# Antibody substitutions against a bacterial DUF4258 domain-containing protein

The binder, an antibody Fv, covers a strand of a bacterial DUF4258 domain-containing protein, along with nearby loops and part of the C-terminal tail. This surface mixes charged side chains, exposed backbone and hydrophobic patches. All structures and binding effects here are computed, and none is measured.

Target sequence: MKTTGYFENQVLPKRSYLKRDWCERVRKNPETRAVQENGRISFWGWVPEFAEAGPQFKGRGRYLRVITEPDGETIHNAYPDRDYAKERGNE

Starting binder: VH: QITLKESGPTLVKPTQTLTLTCTFSGFSLRRRFPQVSWIRQPPGKALEWLASIQSRNIKNNNPSLKSRLTVTKDTSKNQVVLTMTNMDPVDTATYYCARVTPGISPYYGLAVWGQGTLVTVSS VL: DIQMTQSPSSLSTSVGDRVTITCRASQGIYKFLAWYQQKPGKAPKLLIYAASKLYSGVASRFSGSGSGTDFTFTISSLQPEDVATYFCQQSYSNSQTFGQGTKLEIK

In silico complex, binder last:
């Protein structure tokens, strides 16, 4: 698992509930993949473990957005993306 | 065991709108919607990517054809639909739908294809 | 938009020979390249993804290499059943353009 300094020094400390294996799992098996304007790549996937990751998650899983450098391998950022979940019902 | 099949008209007149349907068998689009691509191939010529659709209606169209193409899904019928407006004789081609291979992210590959359908555009 | 240029456009060689086909991207695409085989009257078959990863069930005589802009597809020992047209495809951008193809024949 490759990571940027930003992910190691800013993202993981700020979001202590995140697990590295969640990020790698979503990157390897996303529901959706999109290339951003800056060339970075976004991946979205369901992470049921958020249900037990803290009281703010109210016993529910979340869609995790994982963002890599343009190589698709080096993880740069990750966060639960509520806006992605809102669009799911339109399928 | 997963199969895809293209269906629609085999002959259209210039200026008409083409509608092609890709029907999935052996896999439920309602359970998990894969990335689906439409590709065409004029007789004896190269493959041309037309459009792709993912979950959440995330779509990409070939920019050289952008305004002519619409891709939609009907997960209740297990179908993906391509609409192409203003058909011209140069659009005569075999049209394929294909599914992006699961488990190879971040990379892309089309391992499951329909058999293709020849669409002829002539007066 | 990313253009993919294949070379050569056609190739005729003998059973047992080593075959090399190249694909060049108009800009860097990292390893976002796939190779397909298409036999007459059939849909394309995925051989290689991620520039060098052999797809499941594909014969080990097929291989790929490269990253960035220059990519190579190799058949280590040509077999009669390898007569086909071969295509590369980039997937680095949200457009997924194909190369123009290489027709491979046996002498």
């Amino acid at each position: 698992m490759k990571t940027t300094g930003y992910f190691e020094n800013q993202v993981l400390p700020k979001r202590s509930y995140l697990k590295r294996d969640w990020c790698e799992r979503v990157r390897k098996n996303p529901e959706t993949r999109a290339v951003q304007e800056n060339g970075r790549i976004s991946f979205w996937g369901w992470v049921p473990e958020f249900a037990e990751a803290g009281p703010q998650f109210k016993g529910r899983g979340r869609y995790l957005r994982v963002i890599t450098e343009p190589d698709g391998e080096t993880i740069h950022n990750a966060y639960p993306d509520r806006d992605y979940a809102k669009e799911r019902g339109n399928e | 065991q997963i199969t895809l099949k293209e269906s629609g008209p085999t002959l259209v007149k210039p200026t008409q709108t083409l509608t092609l349907t890709c029907t999935f068998s052996g896999f439920s689009l309602r359970r998990r919607f894969p990335q689906v691509s439409w590709i065409r191939q004029p007789p004896g010529k190269a493959l041309e990517w037309l459009a792709s659709i993912q979950s959440r209606n995330i779509k990409n169209n070939n920019p050289s054809l952008k305004s002519r193409l619409t891709v939609t899904k009907d997960t209740s019928k297990n179908q993906v639909v391509l609409t192409m407006t203003n058909m011209d004789p140069v659009d005569t081609a075999t049209y394929y739908c294909a599914r992006v291979t699961p488990g190879i992210s971040p990379y892309y590959g089309l391992a499951v294809w329909g058999q293709g359908t020849l669409v002829t555009v002539s007066s | 938009d990313i253009q993919m240029t294949q070379s050569p456009s056609s190739l005729s060689t003998s059973v047992g020979d080593r075959v090399t086909i190249t694909c060049r991207a108009s800009q860097g695409i990292y390893k976002f390249l796939a190779w397909y085989q298409q036999k007459p009257g059939k849909a394309p078959k995925l051989l290689i993804y991620a520039a060098s990863k052999l797809y499941s069930g594909v014969a080990s005589r097929f291989s790929g290499s490269g990253s960035g802009t220059d990519f190579t597809f190799t058949i280590s020992s040509l077999q009669p059943e390898d007569v086909a047209t071969y295509f590369c495809q980039q997937s680095y951008s949200n457009s997924q353009t194909f190369g123009q193809g290489t027709k491979l024949e046996i002498k």

Binder residues carry H: for the heavy chain or L: for the light chain, and unprefixed residues belong to the target. Numbering is sequential along each chain. The baseline is the best design so far.

## Trial 1

With L:phenylalanine 32 to arginine and L:asparagine 94 to serine, predicted binding resembles that of the baseline. The pose, however, changes. L:Phe32 lies against Ile41 and Asp71, whereas L:Arg32 forms a salt bridge with Glu31, hydrogen-bonds to Tyr63 and touches Trp46, close to the like charge of Arg88. L:Asn94 bonds to the Val35 backbone, while L:Ser94 pairs backbone to backbone with Pro30 and Glu31. The starting design remains the baseline.

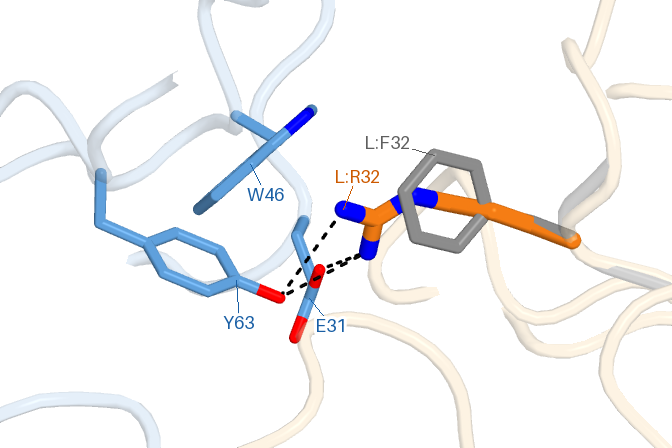
L:phenylalanine 32 to arginine near Glu31, Trp46 and Tyr63, with the old binder laid onto the new pose, the old side chain gray, the new one orange and target residues blue. In every panel, a dashed line is a polar contact in that particular model; a bond that most other predictions lack is treated as absent in the text.

## Trial 2

The prediction is that H:tyrosine 107 to valine with L:tyrosine 92 to threonine greatly weakens binding. In the baseline, H:Tyr107 hydrogen-bonds to Glu73 and L:Tyr92 rests on Pro70. The variant has no reliable pose, but the shorter side chains probably cannot reach these partners.

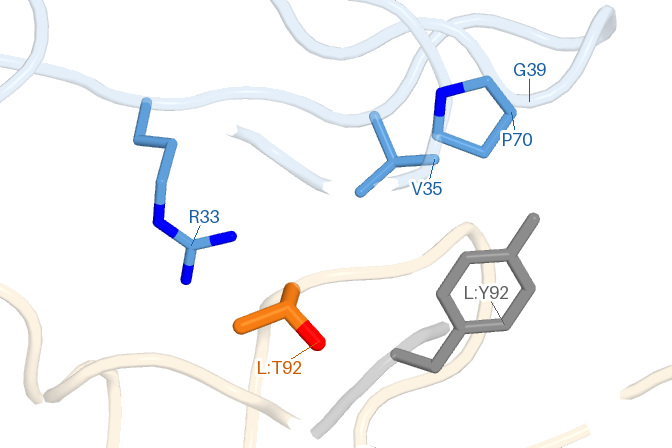
L:tyrosine 92 to threonine beside Arg33, Val35, Gly39 and Pro70.

## Trial 3

H:glutamine 54 to glycine with H:serine 55 to phenylalanine: a worse predicted binder. H:Gln54 lies against Thr32 and hydrogen-bonds to the Arg33 backbone, while H:Ser55 touches Glu31. The variant's placement is uncertain. Glycine has no side chain to make that bond, and phenylalanine may crowd Glu31.

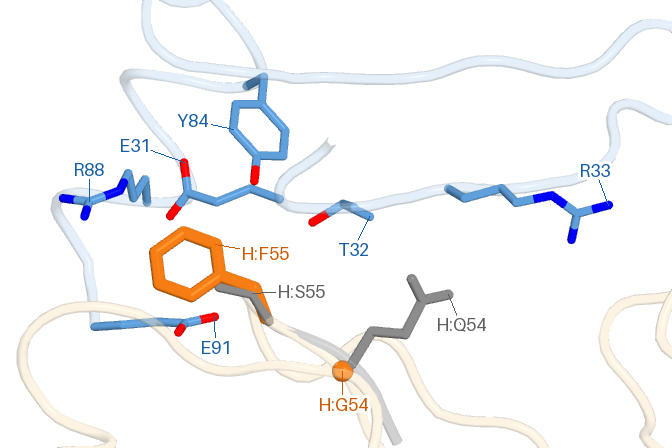
H:glutamine 54 to glycine and H:serine 55 to phenylalanine near Glu31, Thr32 and Arg33.

## Trial 4

With H:glutamine 54 to glutamate and H:serine 105 to tyrosine, modelled binding trails the baseline by a wide margin. H:Ser105 bonds to the Arg27 backbone and sits against Lys28 and Pro30, where a ring may not fit. Glutamate keeps the shape of H:Gln54 but adds charge and loses its hydrogen-bond donor. Without a dependable pose, both explanations are tentative.

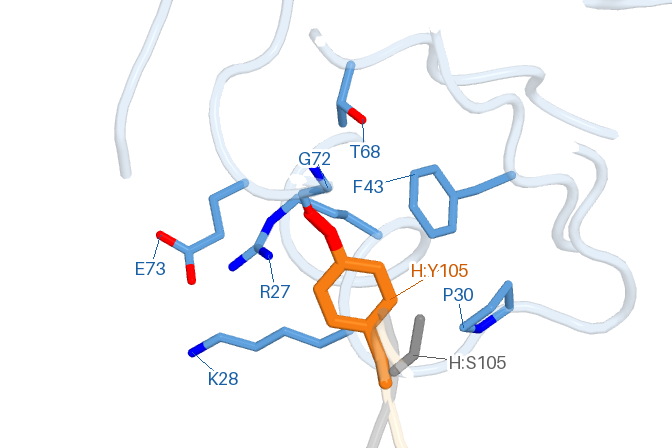
H:serine 105 to tyrosine near Arg27, Lys28, Pro30 and Phe43.

## Trial 5

H:arginine 56 to histidine with L:serine 91 to aspartate is expected to strengthen binding. H:Arg56 forms salt bridges with Glu31 and Glu91 but sits near the positive Arg88. H:His56 instead hydrogen-bonds to Glu31 and Tyr84 and nestles against Tyr63, Tyr84 and Arg88, plausibly easing repulsion.

L:Asp91 keeps the bond from its own backbone to Arg33, whose charge it may also complement. Elsewhere, H:Tyr108 gains a bond to the Arg33 backbone and H:Tyr107 loses its bond to Glu73. Both substitutions enter the baseline, and their effects cannot be separated.

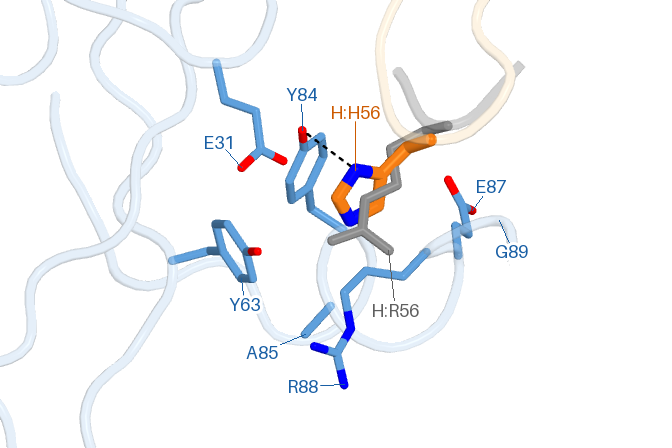
H:arginine 56 to histidine among Glu31, Tyr63, Tyr84 and Arg88.

## Trial 6

H:proline 106 to tyrosine: a worse binder in the model. Tyrosine keeps proline's backbone bond to Arg33 and its contacts with Phe43 and Gly72, and also touches Arg27 and bonds to Glu73. However, H:Ser105 loses its hold on Arg27 and Lys28, and H:His56 loses its bond to Tyr84. Proline's rigidity may shape the loop in a way that matters more than the added contacts.

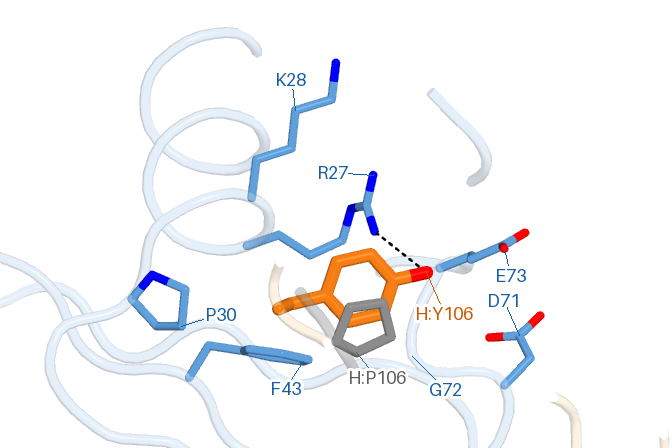
H:proline 106 to tyrosine near Arg27, Phe43, Gly72 and Glu73.

## Trial 7

With H:glutamine 54 to threonine and L:tyrosine 30 to isoleucine, computed binding falls far behind the baseline. No trustworthy pose emerges. Threonine is probably too short to bond to the Arg33 backbone as H:Gln54 does, and isoleucine may cover Pro70 less well than the L:Tyr30 ring.

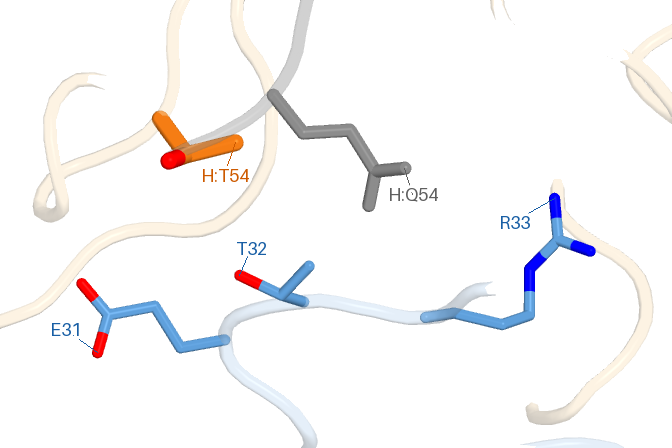
H:glutamine 54 to threonine beside Glu31, Thr32 and Arg33.

## Trial 8

The model suggests that H:serine 105 to aspartate with L:phenylalanine 32 to asparagine sharply weakens binding. The variant cannot be placed with confidence. Aspartate may be a poor partner for the Arg27 backbone that H:Ser105 bonds to, while asparagine removes a hydrophobic ring near Ile41 and Asp71.

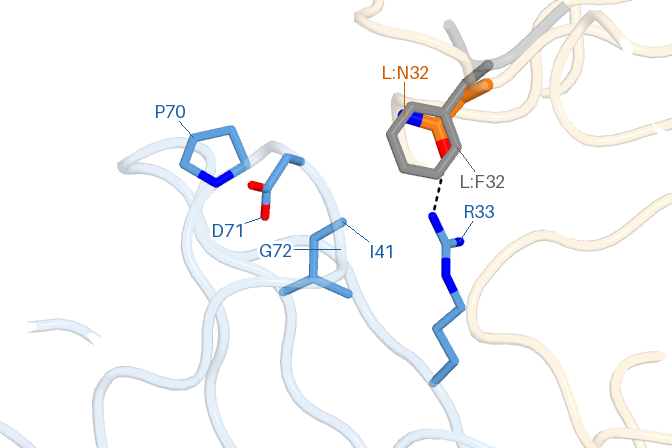
L:phenylalanine 32 to asparagine near Arg33, Ile41 and Asp71.

## Trial 9

H:arginine 32 to leucine with L:tyrosine 30 to leucine: a much worse predicted binder. Leucine's side chain cannot make the hydrogen bonds that H:Arg32 offers Asn29 and the Pro30 backbone, and the light chain loses a ring that rests on Pro70. Either loss could matter, and the new pose is unresolved.

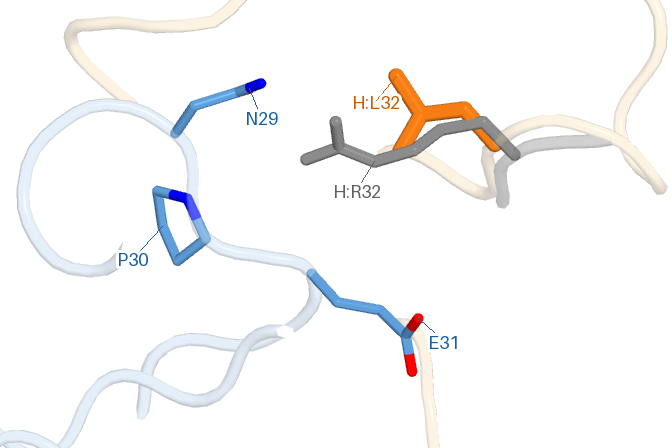
H:arginine 32 to leucine near Asn29, Pro30 and Glu31, with the variant laid onto the earlier pose.

## Trial 10

Predicted binding by the H:isoleucine 58 to phenylalanine variant surpasses that of the baseline. H:Ile58 touches only Thr32, while H:Phe58 also reaches Trp44 and Arg88. The larger, flat ring appears to suit the broad faces of tryptophan and arginine. Nearby, H:Asn57 gains hydrogen bonds to Glu87 and the Arg88 backbone, and H:His56 bonds backbone to backbone with Arg88. The substitution is carried forward.

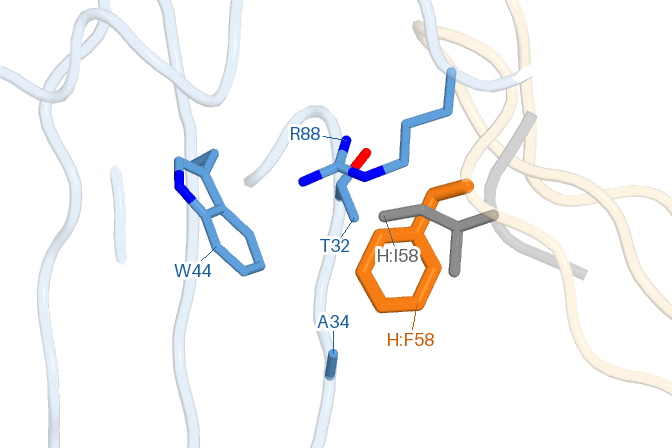
H:isoleucine 58 to phenylalanine among Thr32, Ala34, Trp44 and Arg88.

## Trial 11

H:phenylalanine 33 to arginine with H:proline 106 to tyrosine is expected to weaken binding greatly. H:Phe33 only grazes Glu31, whereas H:Arg33 forms a salt bridge with it but approaches the positive Arg88. H:Tyr106 gives up proline's contacts with Arg33 and Phe43 and merely brushes Pro30. Hydrogen bonds to the Pro30 and Arg88 backbones also disappear. Repulsion, an altered loop or both may outweigh the salt bridge.

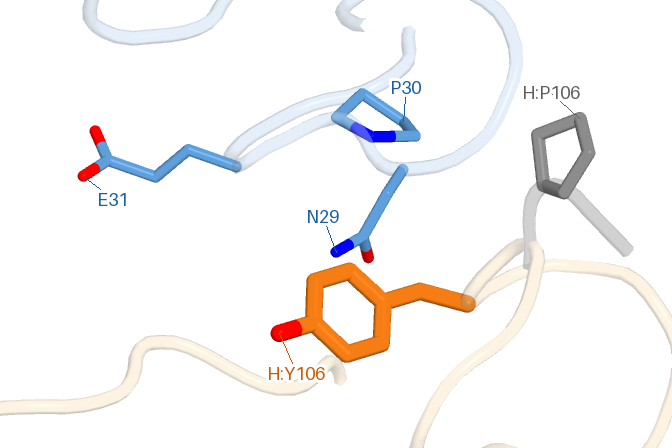
H:proline 106 to tyrosine near Asn29, Pro30 and Glu31, with the old binder laid onto the new pose.

## Trial 12

H:threonine 101 to aspartate with H:serine 105 to leucine: a better binder in the model. In this baseline H:Ser105 only skims Lys28 and Pro30, while H:Leu105 settles against Asn29 and Pro30. Leucine may supply nonpolar contact without the bulk of tyrosine or the charge of aspartate.

Neither H:Thr101 nor H:Asp101 touches the target steadily, so contacts do not reveal that substitution's role. Elsewhere, L:Tyr92 gains a bond to the Pro70 backbone, while the bonds from H:Ser55 to Glu31 and from H:His56 to Arg88 are lost. The pair joins the baseline.

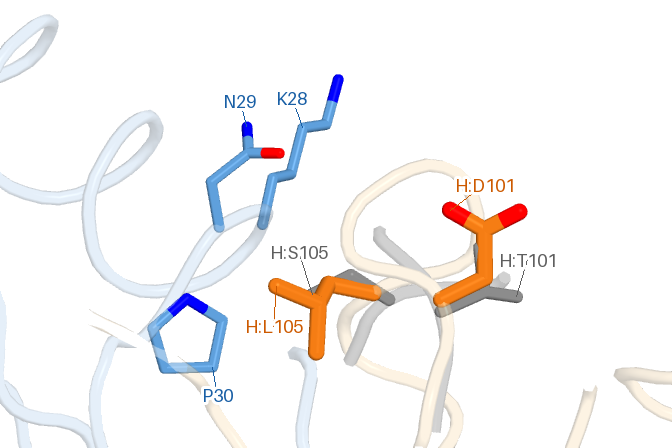
H:serine 105 to leucine and H:threonine 101 to aspartate, shown with Lys28, Asn29 and Pro30.

## Trial 13

With H:proline 106 to tyrosine, now next to H:Leu105, predicted binding lags far behind the baseline. Tyrosine retains the Pro30 contact and the backbone bond to Arg33 but loses Lys28. L:Tyr92 shifts its hydrogen bond from the backbone of Pro70 to that of Gly39. These modest changes do not explain so large a drop, which may again reflect loop shape.

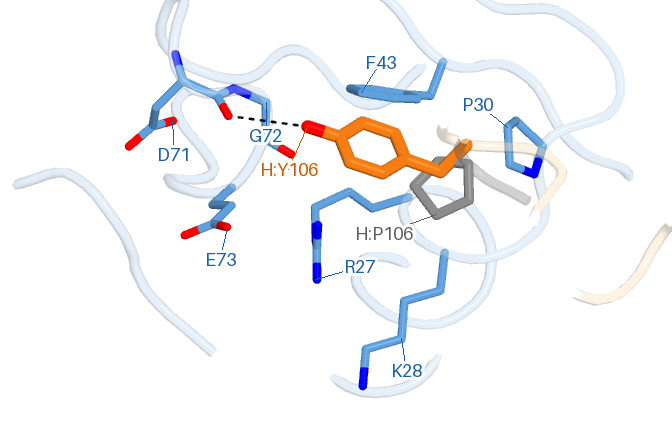
H:proline 106 to tyrosine near Lys28, Pro30 and Phe43.

## Trial 14

The prediction is that H:glutamine 54 to tryptophan with L:tyrosine 92 to phenylalanine severely weakens binding. The model finds no convincing pose. Tryptophan may be too bulky for glutamine's place along Thr32 and Arg33. Phenylalanine could still touch Ile41, but it lacks the hydroxyl with which L:Tyr92 bonds to the Pro70 backbone.

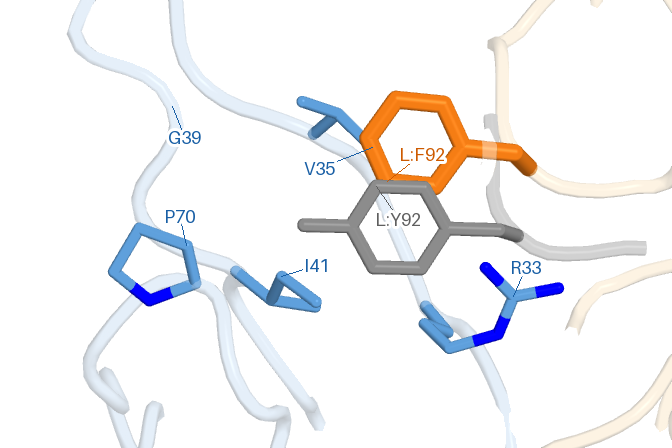
L:tyrosine 92 to phenylalanine near Val35, Gly39, Ile41 and Pro70.

## Trial 15

L:tyrosine 30 to arginine with L:asparagine 94 to valine: a far worse predicted binder. L:Tyr30 lies against Pro70 and Asp71, and L:Asn94 touches Val35 and bonds to its backbone. Valine's side chain cannot make that bond, and arginine may replace the ring poorly despite the acidic Asp71 nearby. The pose is too uncertain to confirm either idea.

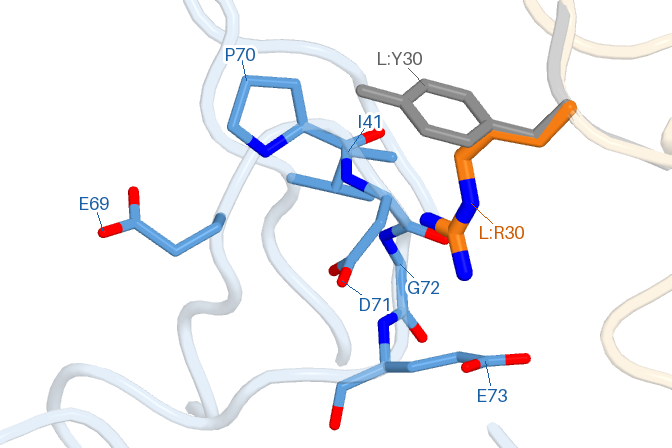
L:tyrosine 30 to arginine near Glu69, Pro70 and Asp71, with the variant laid onto the earlier pose.

## Trial 16

With H:phenylalanine 58 to isoleucine and H:tyrosine 108 to methionine, computed binding falls far short of the baseline. H:Ile58 keeps Thr32 but no longer reaches Trp44, Tyr84 or Arg88. H:Met108 still touches Arg33 but lacks tyrosine's bond to its backbone. Trial 10 suggests that losing H:Phe58 contributes, while the share due to methionine is unknown. The baseline stands.

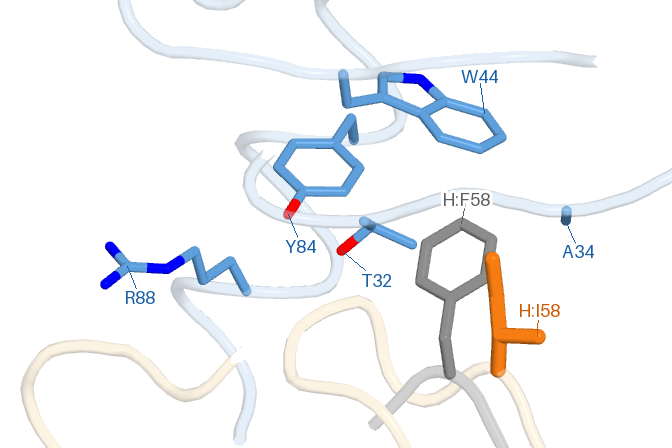
H:phenylalanine 58 to isoleucine among Thr32, Trp44, Tyr84 and Arg88.

## The best design and what the predictions favor

The best design comes from trial 12 and is predicted to bind far better than the start. It carries H:His56, H:Phe58, H:Asp101, H:Leu105 and L:Asp91.

Final binder: VH: QITLKESGPTLVKPTQTLTLTCTFSGFSLRRRFPQVSWIRQPPGKALEWLASIQSHNFKNNNPSLKSRLTVTKDTSKNQVVLTMTNMDPVDTATYYCARVDPGILPYYGLAVWGQGTLVTVSS VL: DIQMTQSPSSLSTSVGDRVTITCRASQGIYKFLAWYQQKPGKAPKLLIYAASKLYSGVASRFSGSGSGTDFTFTISSLQPEDVATYFCQQDYSNSQTFGQGTKLEIK

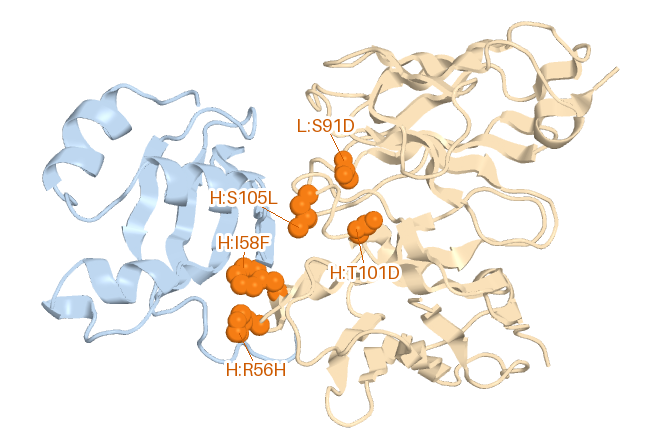
The final complex, with the target pale blue, the binder pale orange and side chains that differ from the start as orange spheres.

The predictions favor a binder that hydrogen-bonds to the exposed target backbone between Asn29 and Val35, using the polar side chains of H:Arg32, H:Gln54, H:Tyr108 and L:Asn94. Arg33 is central, since it also bonds to the backbones of H:Pro106 and L:Asp91.

The clearest preferences, each isolated by a single substitution, are for the aromatic H:Phe58 against Trp44 and Arg88, and for the rigid H:Pro106 over tyrosine. Paired substitutions give less direct support to a largely neutral H:His56 between Glu31 and Arg88, a nonpolar H:Leu105 on Pro30, and the rings of L:Tyr30, L:Phe32 and L:Tyr92 around Arg33, Ile41 and Pro70.

The predictions disfavor combinations that strip out those rings or replace the side chains bonded to the target backbone, notably H:Gln54. They also suggest caution with positive charge near Arg88, even where Glu31 offers a salt bridge.